The target is a bacterial antibiotic biosynthesis monooxygenase.

Target sequence (residues written without a prefix): MTHVLAVSTVTDDGAFWQALKKAYAQLPKGAKWKLAVASKDGGKAVNVLTHDSVHSVREFFEAHAGAHATTEYFEADAANAVGLPR

Starting antibody Fv (heavy chain H: and light chain L:, each numbered sequentially): VH: QVQLVESGGGVVRPGRSLRLSCAASGFTFSSYSMNWVRQAPGKGLEWVAYINNGGSKKYYRDSVKGRFTISRDDSKNTLYLQMNSLRTEDTAVYYCARTEIPKDVIFFFGLGLDVWGLGTTVTVSS VL: DIVMTQSPLSLSVTPGEPASISCRSSQSSPNGDPDVIVDWYLQKPGHSPQLLIYLITKRASGVPDRFSGSGSGTEYTLKISRVEAEDVGVYYCMQDGIHPYTFGQGTKLEIK

Structure prediction before any mutation:
Amino acid sequence: MTHVLAVSTVTDDGAFWQALKKAYAQLPKGAKWKLAVASKDGGKAVNVLTHDSVHSVREFFEAHAGAHATTEYFEADAANAVGLPR
Amino acid sequence: QVQLVESGGGVVRPGRSLRLSCAASGFTFSSYSMNWVRQAPGKGLEWVAYINNGGSKKYYRDSVKGRFTISRDDSKNTLYLQMNSLRTEDTAVYYCARTEIPKDVIFFFGLGLDVWGLGTTVTVSS
Amino acid sequence: DIVMTQSPLSLSVTPGEPASISCRSSQSSPNGDPDVIVDWYLQKPGHSPQLLIYLITKRASGVPDRFSGSGSGTEYTLKISRVEAEDVGVYYCMQDGIHPYTFGQGTKLEIK
Repeated sequence: MTHVLAVSTVTDDGAFWQALKKAYAQLPKGAKWKLAVASKDGGKAVNVLTHDSVHSVREFFEAHAGAHATTEYFEADAANAVGLPR
Repeated sequence: QVQLVESGGGVVRPGRSLRLSCAASGFTFSSYSMNWVRQAPGKGLEWVAYINNGGSKKYYRDSVKGRFTISRDDSKNTLYLQMNSLRTEDTAVYYCARTEIPKDVIFFFGLGLDVWGLGTTVTVSS
Repeated sequence: DIVMTQSPLSLSVTPGEPASISCRSSQSSPNGDPDVIVDWYLQKPGHSPQLLIYLITKRASGVPDRFSGSGSGTEYTLKISRVEAEDVGVYYCMQDGIHPYTFGQGTKLEIK
């Protein structure tokens, strides 16, 4: 399982989080959503998901939220992370 | 053991104010978003107001904007609704309700309203 | 605001028979996504509302599996596979995807 850090510059805050809430309801088998947080002004968001690869998370995340943000994806250093749920 | 208890309802004339309280127990109040929902006699449910954990985001139905203020005091585990300039159409039972959070995510997505109080009655009449 | 319209508004069911309640959202999904997030509540006579279904399909804790939710686009459905006497009350859908949150007008379920 790969931990993926999704860092979004949000263009439509309301639509973005509505799309992510729907995405959470449709999370692929074996995937987990570890973290979801926004800046107070709604312009930035950080999400941490786990799945088979960075590519599989990118495809899922873009299918749901790609119209509402520009997102960069990174493999997270989960072995050295603090505060993520198991 | 999770419990919400509303108080502060009463009978008032139009134009007056009331402050509702909702005392929470049995859970970490500061971690949850909270809502007020009302029900006029013989009518359906109507969402009134929302406050996130921490209190930085508040939302209201249009008919109460500018008149009602939702707030919270996490040190007292208490939710509030300040209702000013009351109108007869504000007559209802007022419930406080907790927004459920996902068990498997470090916080952002609010889910359904999983815990409700018994309600407190507000009657606005001449 | 998104308007949630329930049908039927009243339902009389023989115990042991299925029941189905629908909820239609007005067309106001932002950015071309027709879907809303729908929850379902039951208010038994003399009681506060209780959550049955959240996120369209997920049962709340302690809710029997005879309750199920489904839907997409503008149409959402609550089904009870076999109605029991304890299921009497008023059922509400609510959308909580977009502020302000909005309830349907309610469906009263009675036993025949």

Every structure and outcome here is a computer prediction, and none has been measured.

Does predicted binding rise after L:I37V, which shortens a CDR-L1 isoleucine lying against K21 and K22?

No, it stays about flat. Valine reaches both lysines, so the extra carbon seems dispensable here, although a few contacts shift elsewhere. The starting design remains the template, meaning the best design so far and the basis of the next step.

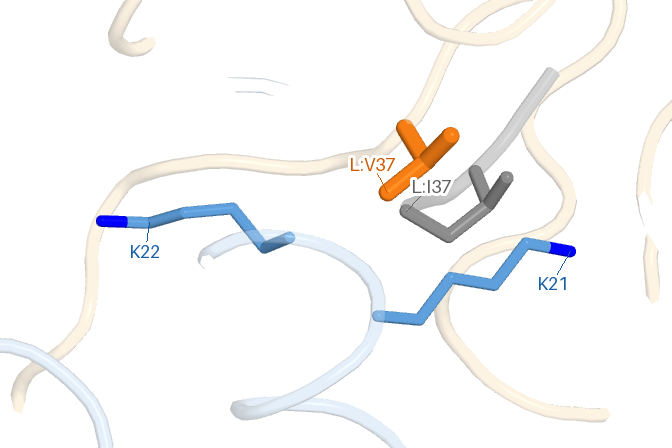
L:I37V beside K21 and K22, with the old side chain gray, the new one orange and target residues blue. Throughout, dashed lines are the polar contacts of just the one model drawn; the text goes by what most predictions agree on, which may be fewer bonds.

How does L:P30S, at a CDR-L1 proline with no lasting target contact, alter the interaction?

It leaves the modelled interaction essentially unaltered. Serine does not engage the target either, which probably explains the indifference. The template is unchanged.

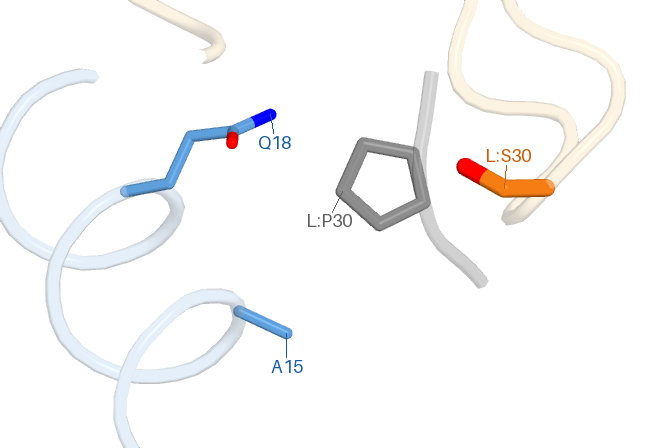
L:P30S, shown with target residues A15 and Q18.

What happens to binding with H:F109G and L:D33Y? The CDR-H3 phenylalanine nestles among W17, L20, K21 and Y24, while the CDR-L1 aspartate forms a salt bridge with K22.

Predicted binding goes down, and the template stays. The variant cannot be placed reliably on the target. Losing a large hydrophobic ring or a charge pair could each be costly, and this step does not separate them.

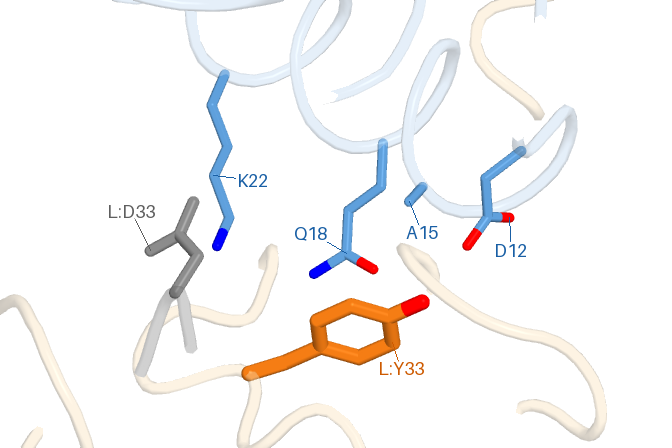
L:D33Y laid onto the template's pose, with D12, A15, Q18 and K22.

Do H:I106L and L:P30G affect how the antibody binds? The CDR-H3 isoleucine touches L35 and P85 and makes backbone hydrogen bonds with the backbone of K34 and A36, whereas the proline has no regular partner.

They don't appear to, as computed binding is about the same. Leucine keeps the side-chain contacts and the bond to K34, though not the one to A36. A similar hydrophobic residue seems adequate in this setting, but neither mutation is kept.

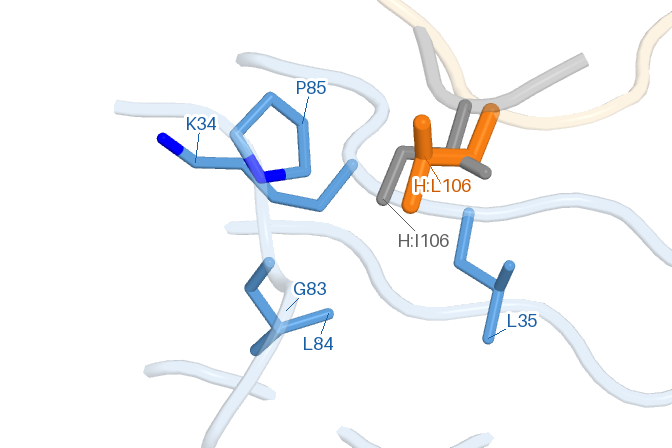
H:I106L with K34, L35 and the target loop from G83 to P85.

Does binding rise after H:F109M, H:G110Y and L:V36S? H:F109 rests on the helical stretch from W17 to Y24, the H:G110 backbone hydrogen-bonds to K21, and L:V36 only grazes Q18 and K22.

No, it is predicted to fall, so the template stands. No trustworthy arrangement of the complex emerges. Methionine may replace the flat ring poorly, or tyrosine may crowd the space around the former glycine, but neither idea is tested alone.

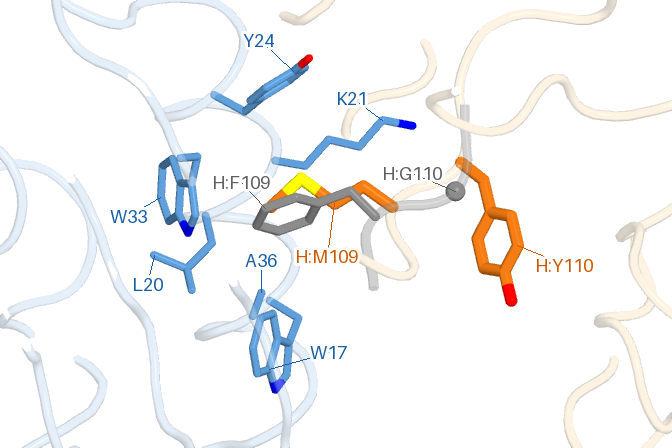
H:F109M and H:G110Y among W17, L20, K21, Y24, W33 and A36.

How do H:V105M, H:G110D and L:D35S alter the interaction? H:V105 touches Y24, W33 and L35, and H:G110 bonds to K21 through its backbone. L:D35 leans on K22 and makes backbone hydrogen bonds to Q18 and K22.

The predicted interaction is enhanced, and this variant becomes the template. H:M105 lies along the strand at W33, K34, L35 and A36, and H:D110 keeps the backbone bond to K21. L:S35 merely brushes Q18 and K22, while H:F108 leaves A36. The longer methionine may cover the strand better, and a negative charge may suit the vicinity of K21, but the gain belongs to the three mutations as a group.

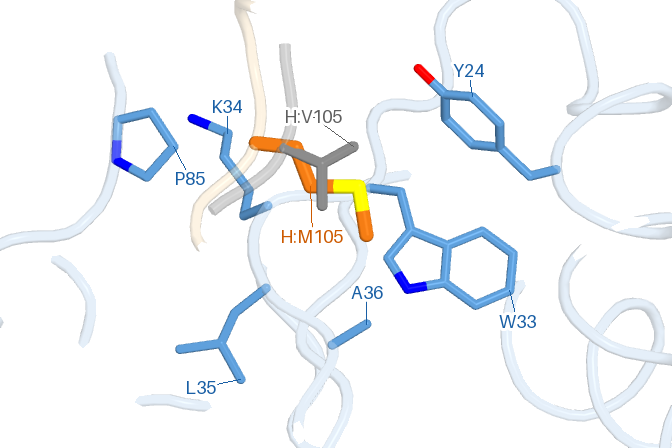
H:V105M with Y24, P85 and the strand from W33 to A36.

What happens to binding with H:F107T and L:P34A? In the template, the phenylalanine touches target V37, and the proline makes no consistent contact.

Predicted binding stays put, and so does the template. Threonine hydrogen-bonds to the A36 backbone, and H:M105 and H:F108 gain packing. However, H:I106 loses L84 and L:D33 loses its salt bridge, so the gains and losses may cancel.

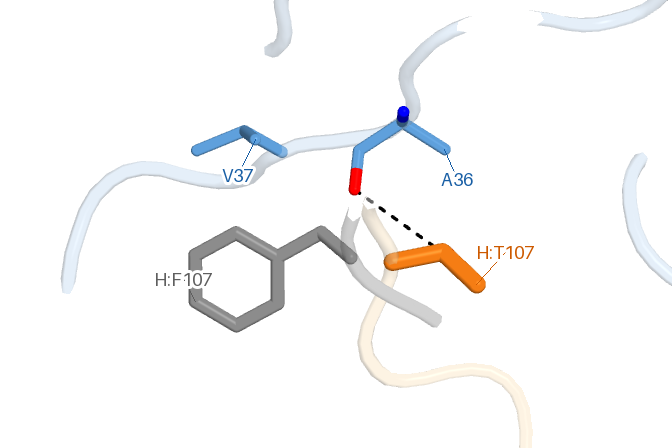
H:F107T beside target residues A36 and V37.

Do H:D104I and L:D33W affect binding? H:D104 now only skims Y24, W33, K34 and P85, while L:D33 pairs with the charge of K22.

They seem to: predicted binding weakens sharply, and both are dropped. The modelled complex is too uncertain to read contacts from. Trading two acidic residues for hydrophobic ones plausibly suits this lysine-rich surface badly, though the share of each is unknown.

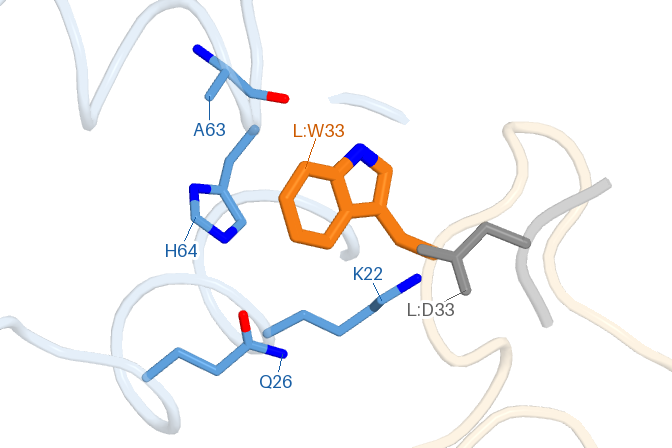
L:D33W laid onto the template's pose, with K22, Q26, A63 and H64.

Does binding rise after H:D104E and H:F109Y? The aspartate makes only glancing contacts, while the phenylalanine sits among W17, L20, K21, Y24, W33 and A36.

No, computed binding falls, and the template is retained. Although both mutations are conservative, the variant has no dependable placement. One possibility is that the tyrosine hydroxyl fits poorly in a largely nonpolar pocket, but the longer acid could also contribute.

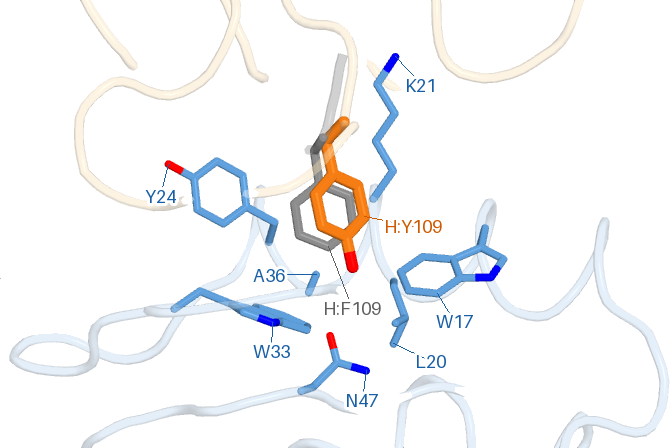
H:F109Y with W17, L20, K21, Y24, W33, A36 and N47.

How does H:F107G, which removes the ring resting on target V37, alter the interaction?

The predicted interaction is greatly enhanced, and the mutation joins the template. Glycine scarcely reaches A36, and H:I106 loses its contact with L84, so the contacts do not explain the gain. Since the smaller threonine brings no benefit in its earlier pairing, glycine may offer something particular: backbone freedom, or the complete absence of a side chain, could let CDR-H3 settle with less strain.

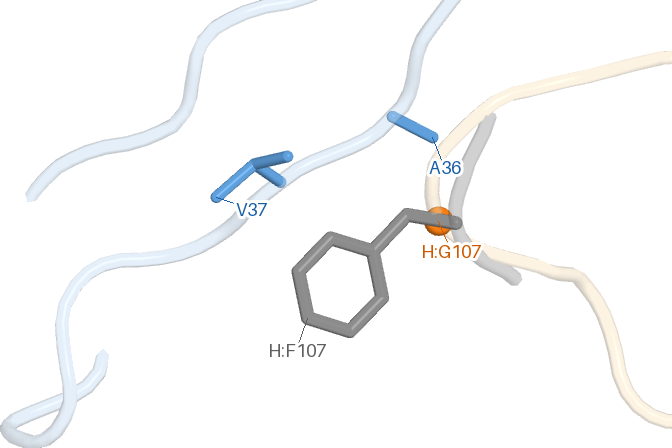
H:F107G beside target residues A36 and V37.

What happens to binding with H:I106L and L:L55G? H:I106 pairs its backbone with K34 and A36 and touches L35 and P85, while the CDR-L2 leucine covers Y24 and A25.

Predicted binding goes down steeply, and neither is kept. H:L106 has no stable hold on the target, L:G55 hardly meets A25, and H:M105 loses L35, although H:L111 gains Y24. The earlier tolerance of H:I106L casts suspicion on the loss of the L:L55 side chain. That step uses a different template, however, and leucine might behave differently next to H:G107.

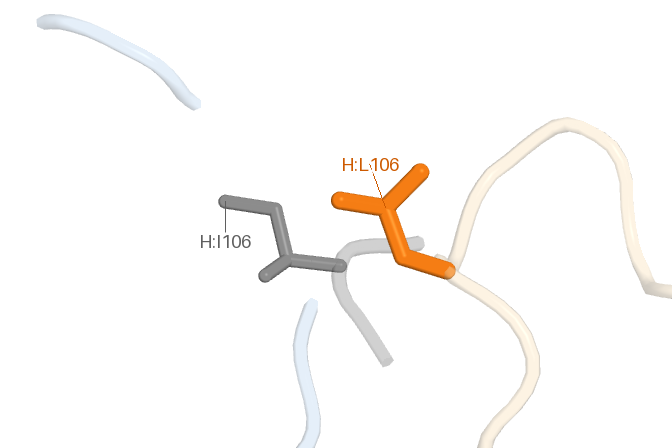
H:I106L, with the old binder laid onto the new pose and no target residue near enough to draw.

Do H:I106V, H:F109L and L:I98L affect binding? H:I106 holds the strand and P85, H:F109 fills the pocket between helix and strand, and L:I98 in CDR-L3 touches Q18.

They seem to: modelled binding weakens, leaving the template as it is. H:V106 keeps its backbone bonds and P85 but loses L35, H:L109 reaches only W17 and Y24, and L:L98 still meets Q18. Thinner hydrophobic packing is the likely cost, apparently not repaid by new contacts from H:D104 to Y24 and from L:L55 to K21.

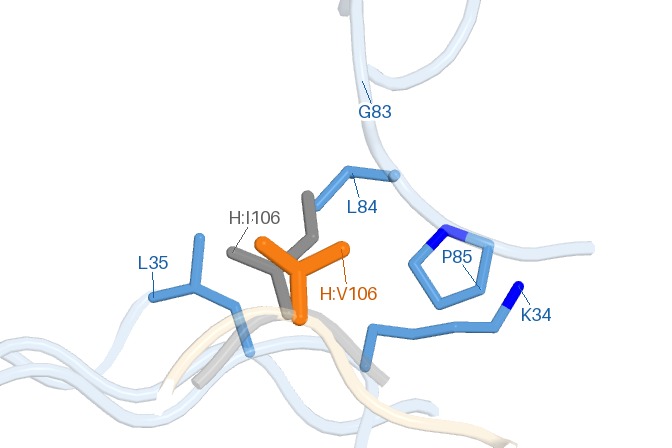
H:I106V with K34, L35, G83, L84 and P85.

Does binding rise after H:F109L alone, which replaces the ring contacting W17, L20, K21, Y24, W33 and A36?

No, it is expected to fall, so the template keeps phenylalanine. Leucine again touches only W17 and Y24, and H:I106 slips off L35. H:D104 and H:L111 pick up Y24, and H:F108 gains a backbone bond to A36, evidently without compensating. This step isolates H:109 and suggests that leucine is too small, or poorly shaped, to span the pocket.

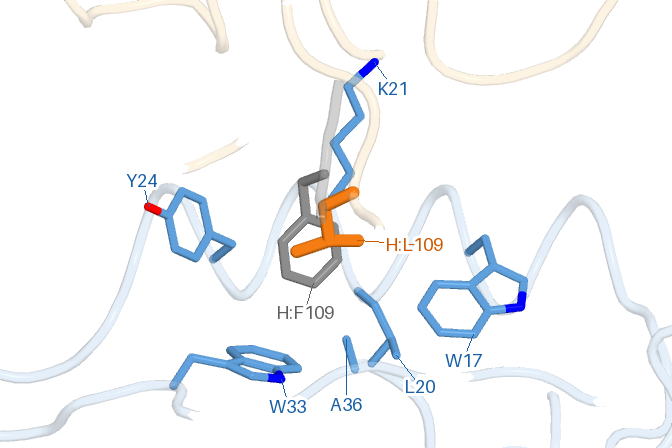
H:F109L among W17, L20, K21, Y24, W33 and A36.

What happens to binding when H:F109L comes with L:D33W and L:I37W? These replace the pocket ring, the salt bridge to K22 and the isoleucine lying on K21 and K22.

Predicted binding goes far down, and the template holds. No convincing complex is obtained. The drop exceeds that for H:F109L alone, so the tryptophans probably add harm, perhaps by crowding the lysines and removing a complementary charge.

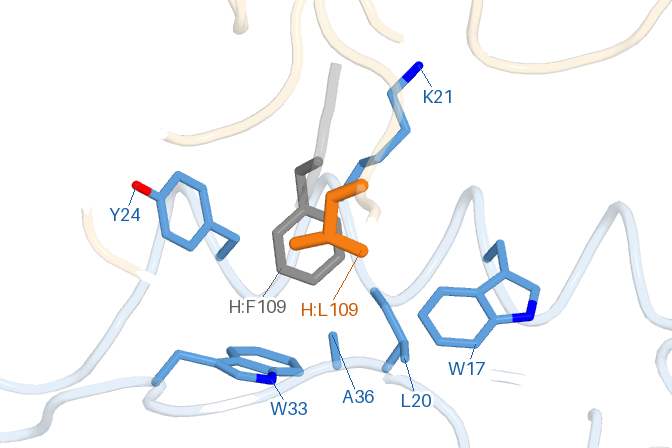
H:F109L in the triple variant, with W17, L20, K21, Y24, W33 and A36.

Do H:L111F and L:G97A affect binding? The CDR-H3 leucine lightly brushes Y24, and the CDR-L3 glycine does the same to Q18.

They seem to: computed binding weakens, and both are set aside. H:F111 presses on K21 and Y24, L:A97 meets K22, and H:M105 and H:F108 gain packing. Meanwhile, K21 loses its salt bridge with L:D96 and forms one with H:D110. The added bulk may disturb a favorable arrangement around this lysine, so extra contact need not mean a better design.

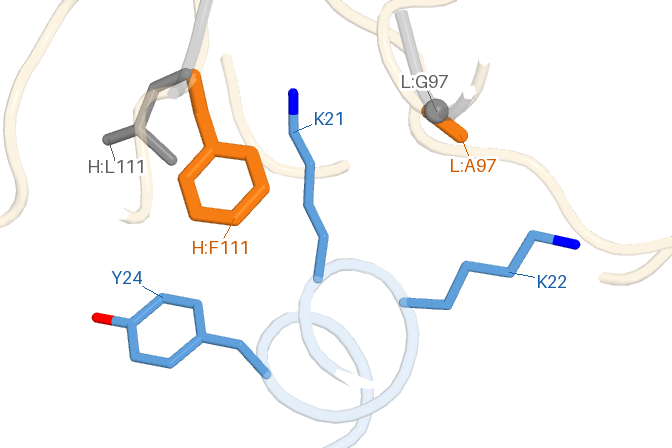
L:G97A and H:L111F with K21, K22 and Y24.

How do H:G54D and L:I37V alter the interaction? The CDR-H2 glycine has no persistent target contact, and the isoleucine lies against K21 and K22.

The predicted interaction is enhanced, and both mutations enter the template. H:D54 does not engage the target, L:V37 keeps both lysines, and H:L111 now rests on Y24. The contacts offer little explanation. L:I37V alone is neutral in the starting design, so the gain may reflect its new surroundings, a long-range attraction between the aspartate and the target's lysines, or both.

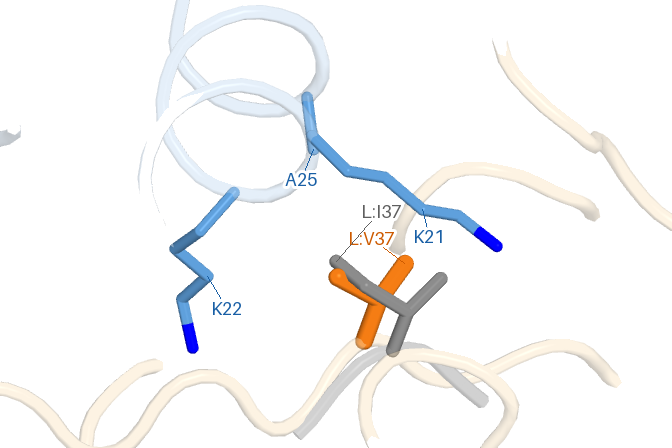
L:I37V with K21, K22 and A25.

This variant is the best of the series, with predicted binding far better than that of the start. It carries H:G54D, H:V105M, H:F107G, H:G110D, L:D35S and L:I37V, and its interface is modelled with confidence.

Final sequence: VH: QVQLVESGGGVVRPGRSLRLSCAASGFTFSSYSMNWVRQAPGKGLEWVAYINNDGSKKYYRDSVKGRFTISRDDSKNTLYLQMNSLRTEDTAVYYCARTEIPKDMIGFFDLGLDVWGLGTTVTVSS VL: DIVMTQSPLSLSVTPGEPASISCRSSQSSPNGDPSVVVDWYLQKPGHSPQLLIYLITKRASGVPDRFSGSGSGTEYTLKISRVEAEDVGVYYCMQDGIHPYTFGQGTKLEIK

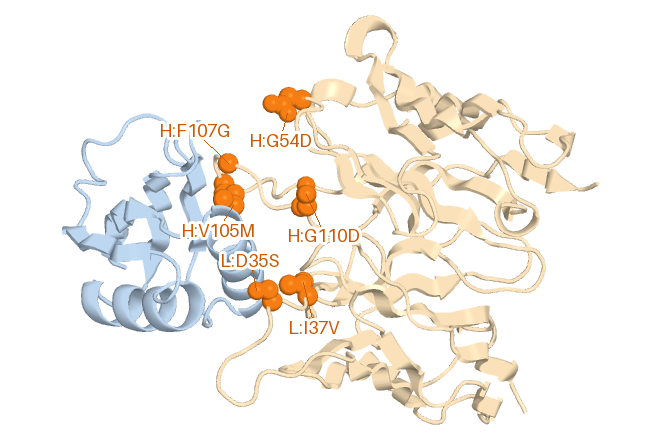
The whole final complex, with the target pale blue, the binder pale orange and the side chains that differ from the start as orange spheres.

Against this target, the predictions favor a CDR-H3 that bridges the helical face from W17 to Y24 and the strand from W33 to A36. Phenylalanine at H:109 fills the pocket between them. Every variant replacing it fares worse, though only leucine is tested alone. Isoleucine at H:106 combines backbone pairing with packing on L35 and P85, and methionine at H:105, introduced with two other mutations, lays a long hydrophobic side chain along the strand. Glycine at H:107 gives the clearest gain from a single mutation.

Around this core, the predictions favor nonpolar cover for Y24 from H:P102, H:L111 and L:L55, a modest aliphatic residue at L:37, and polar partners for the lysines. L:D96 and the H:D110 backbone serve K21, while L:Y76 and the L:V36 backbone serve K22. They disfavor shrinking H:F109 and, on the evidence of combined mutations only, placing large aromatics at L:33 or L:37, stripping the L:L55 side chain, or adding bulk around K21.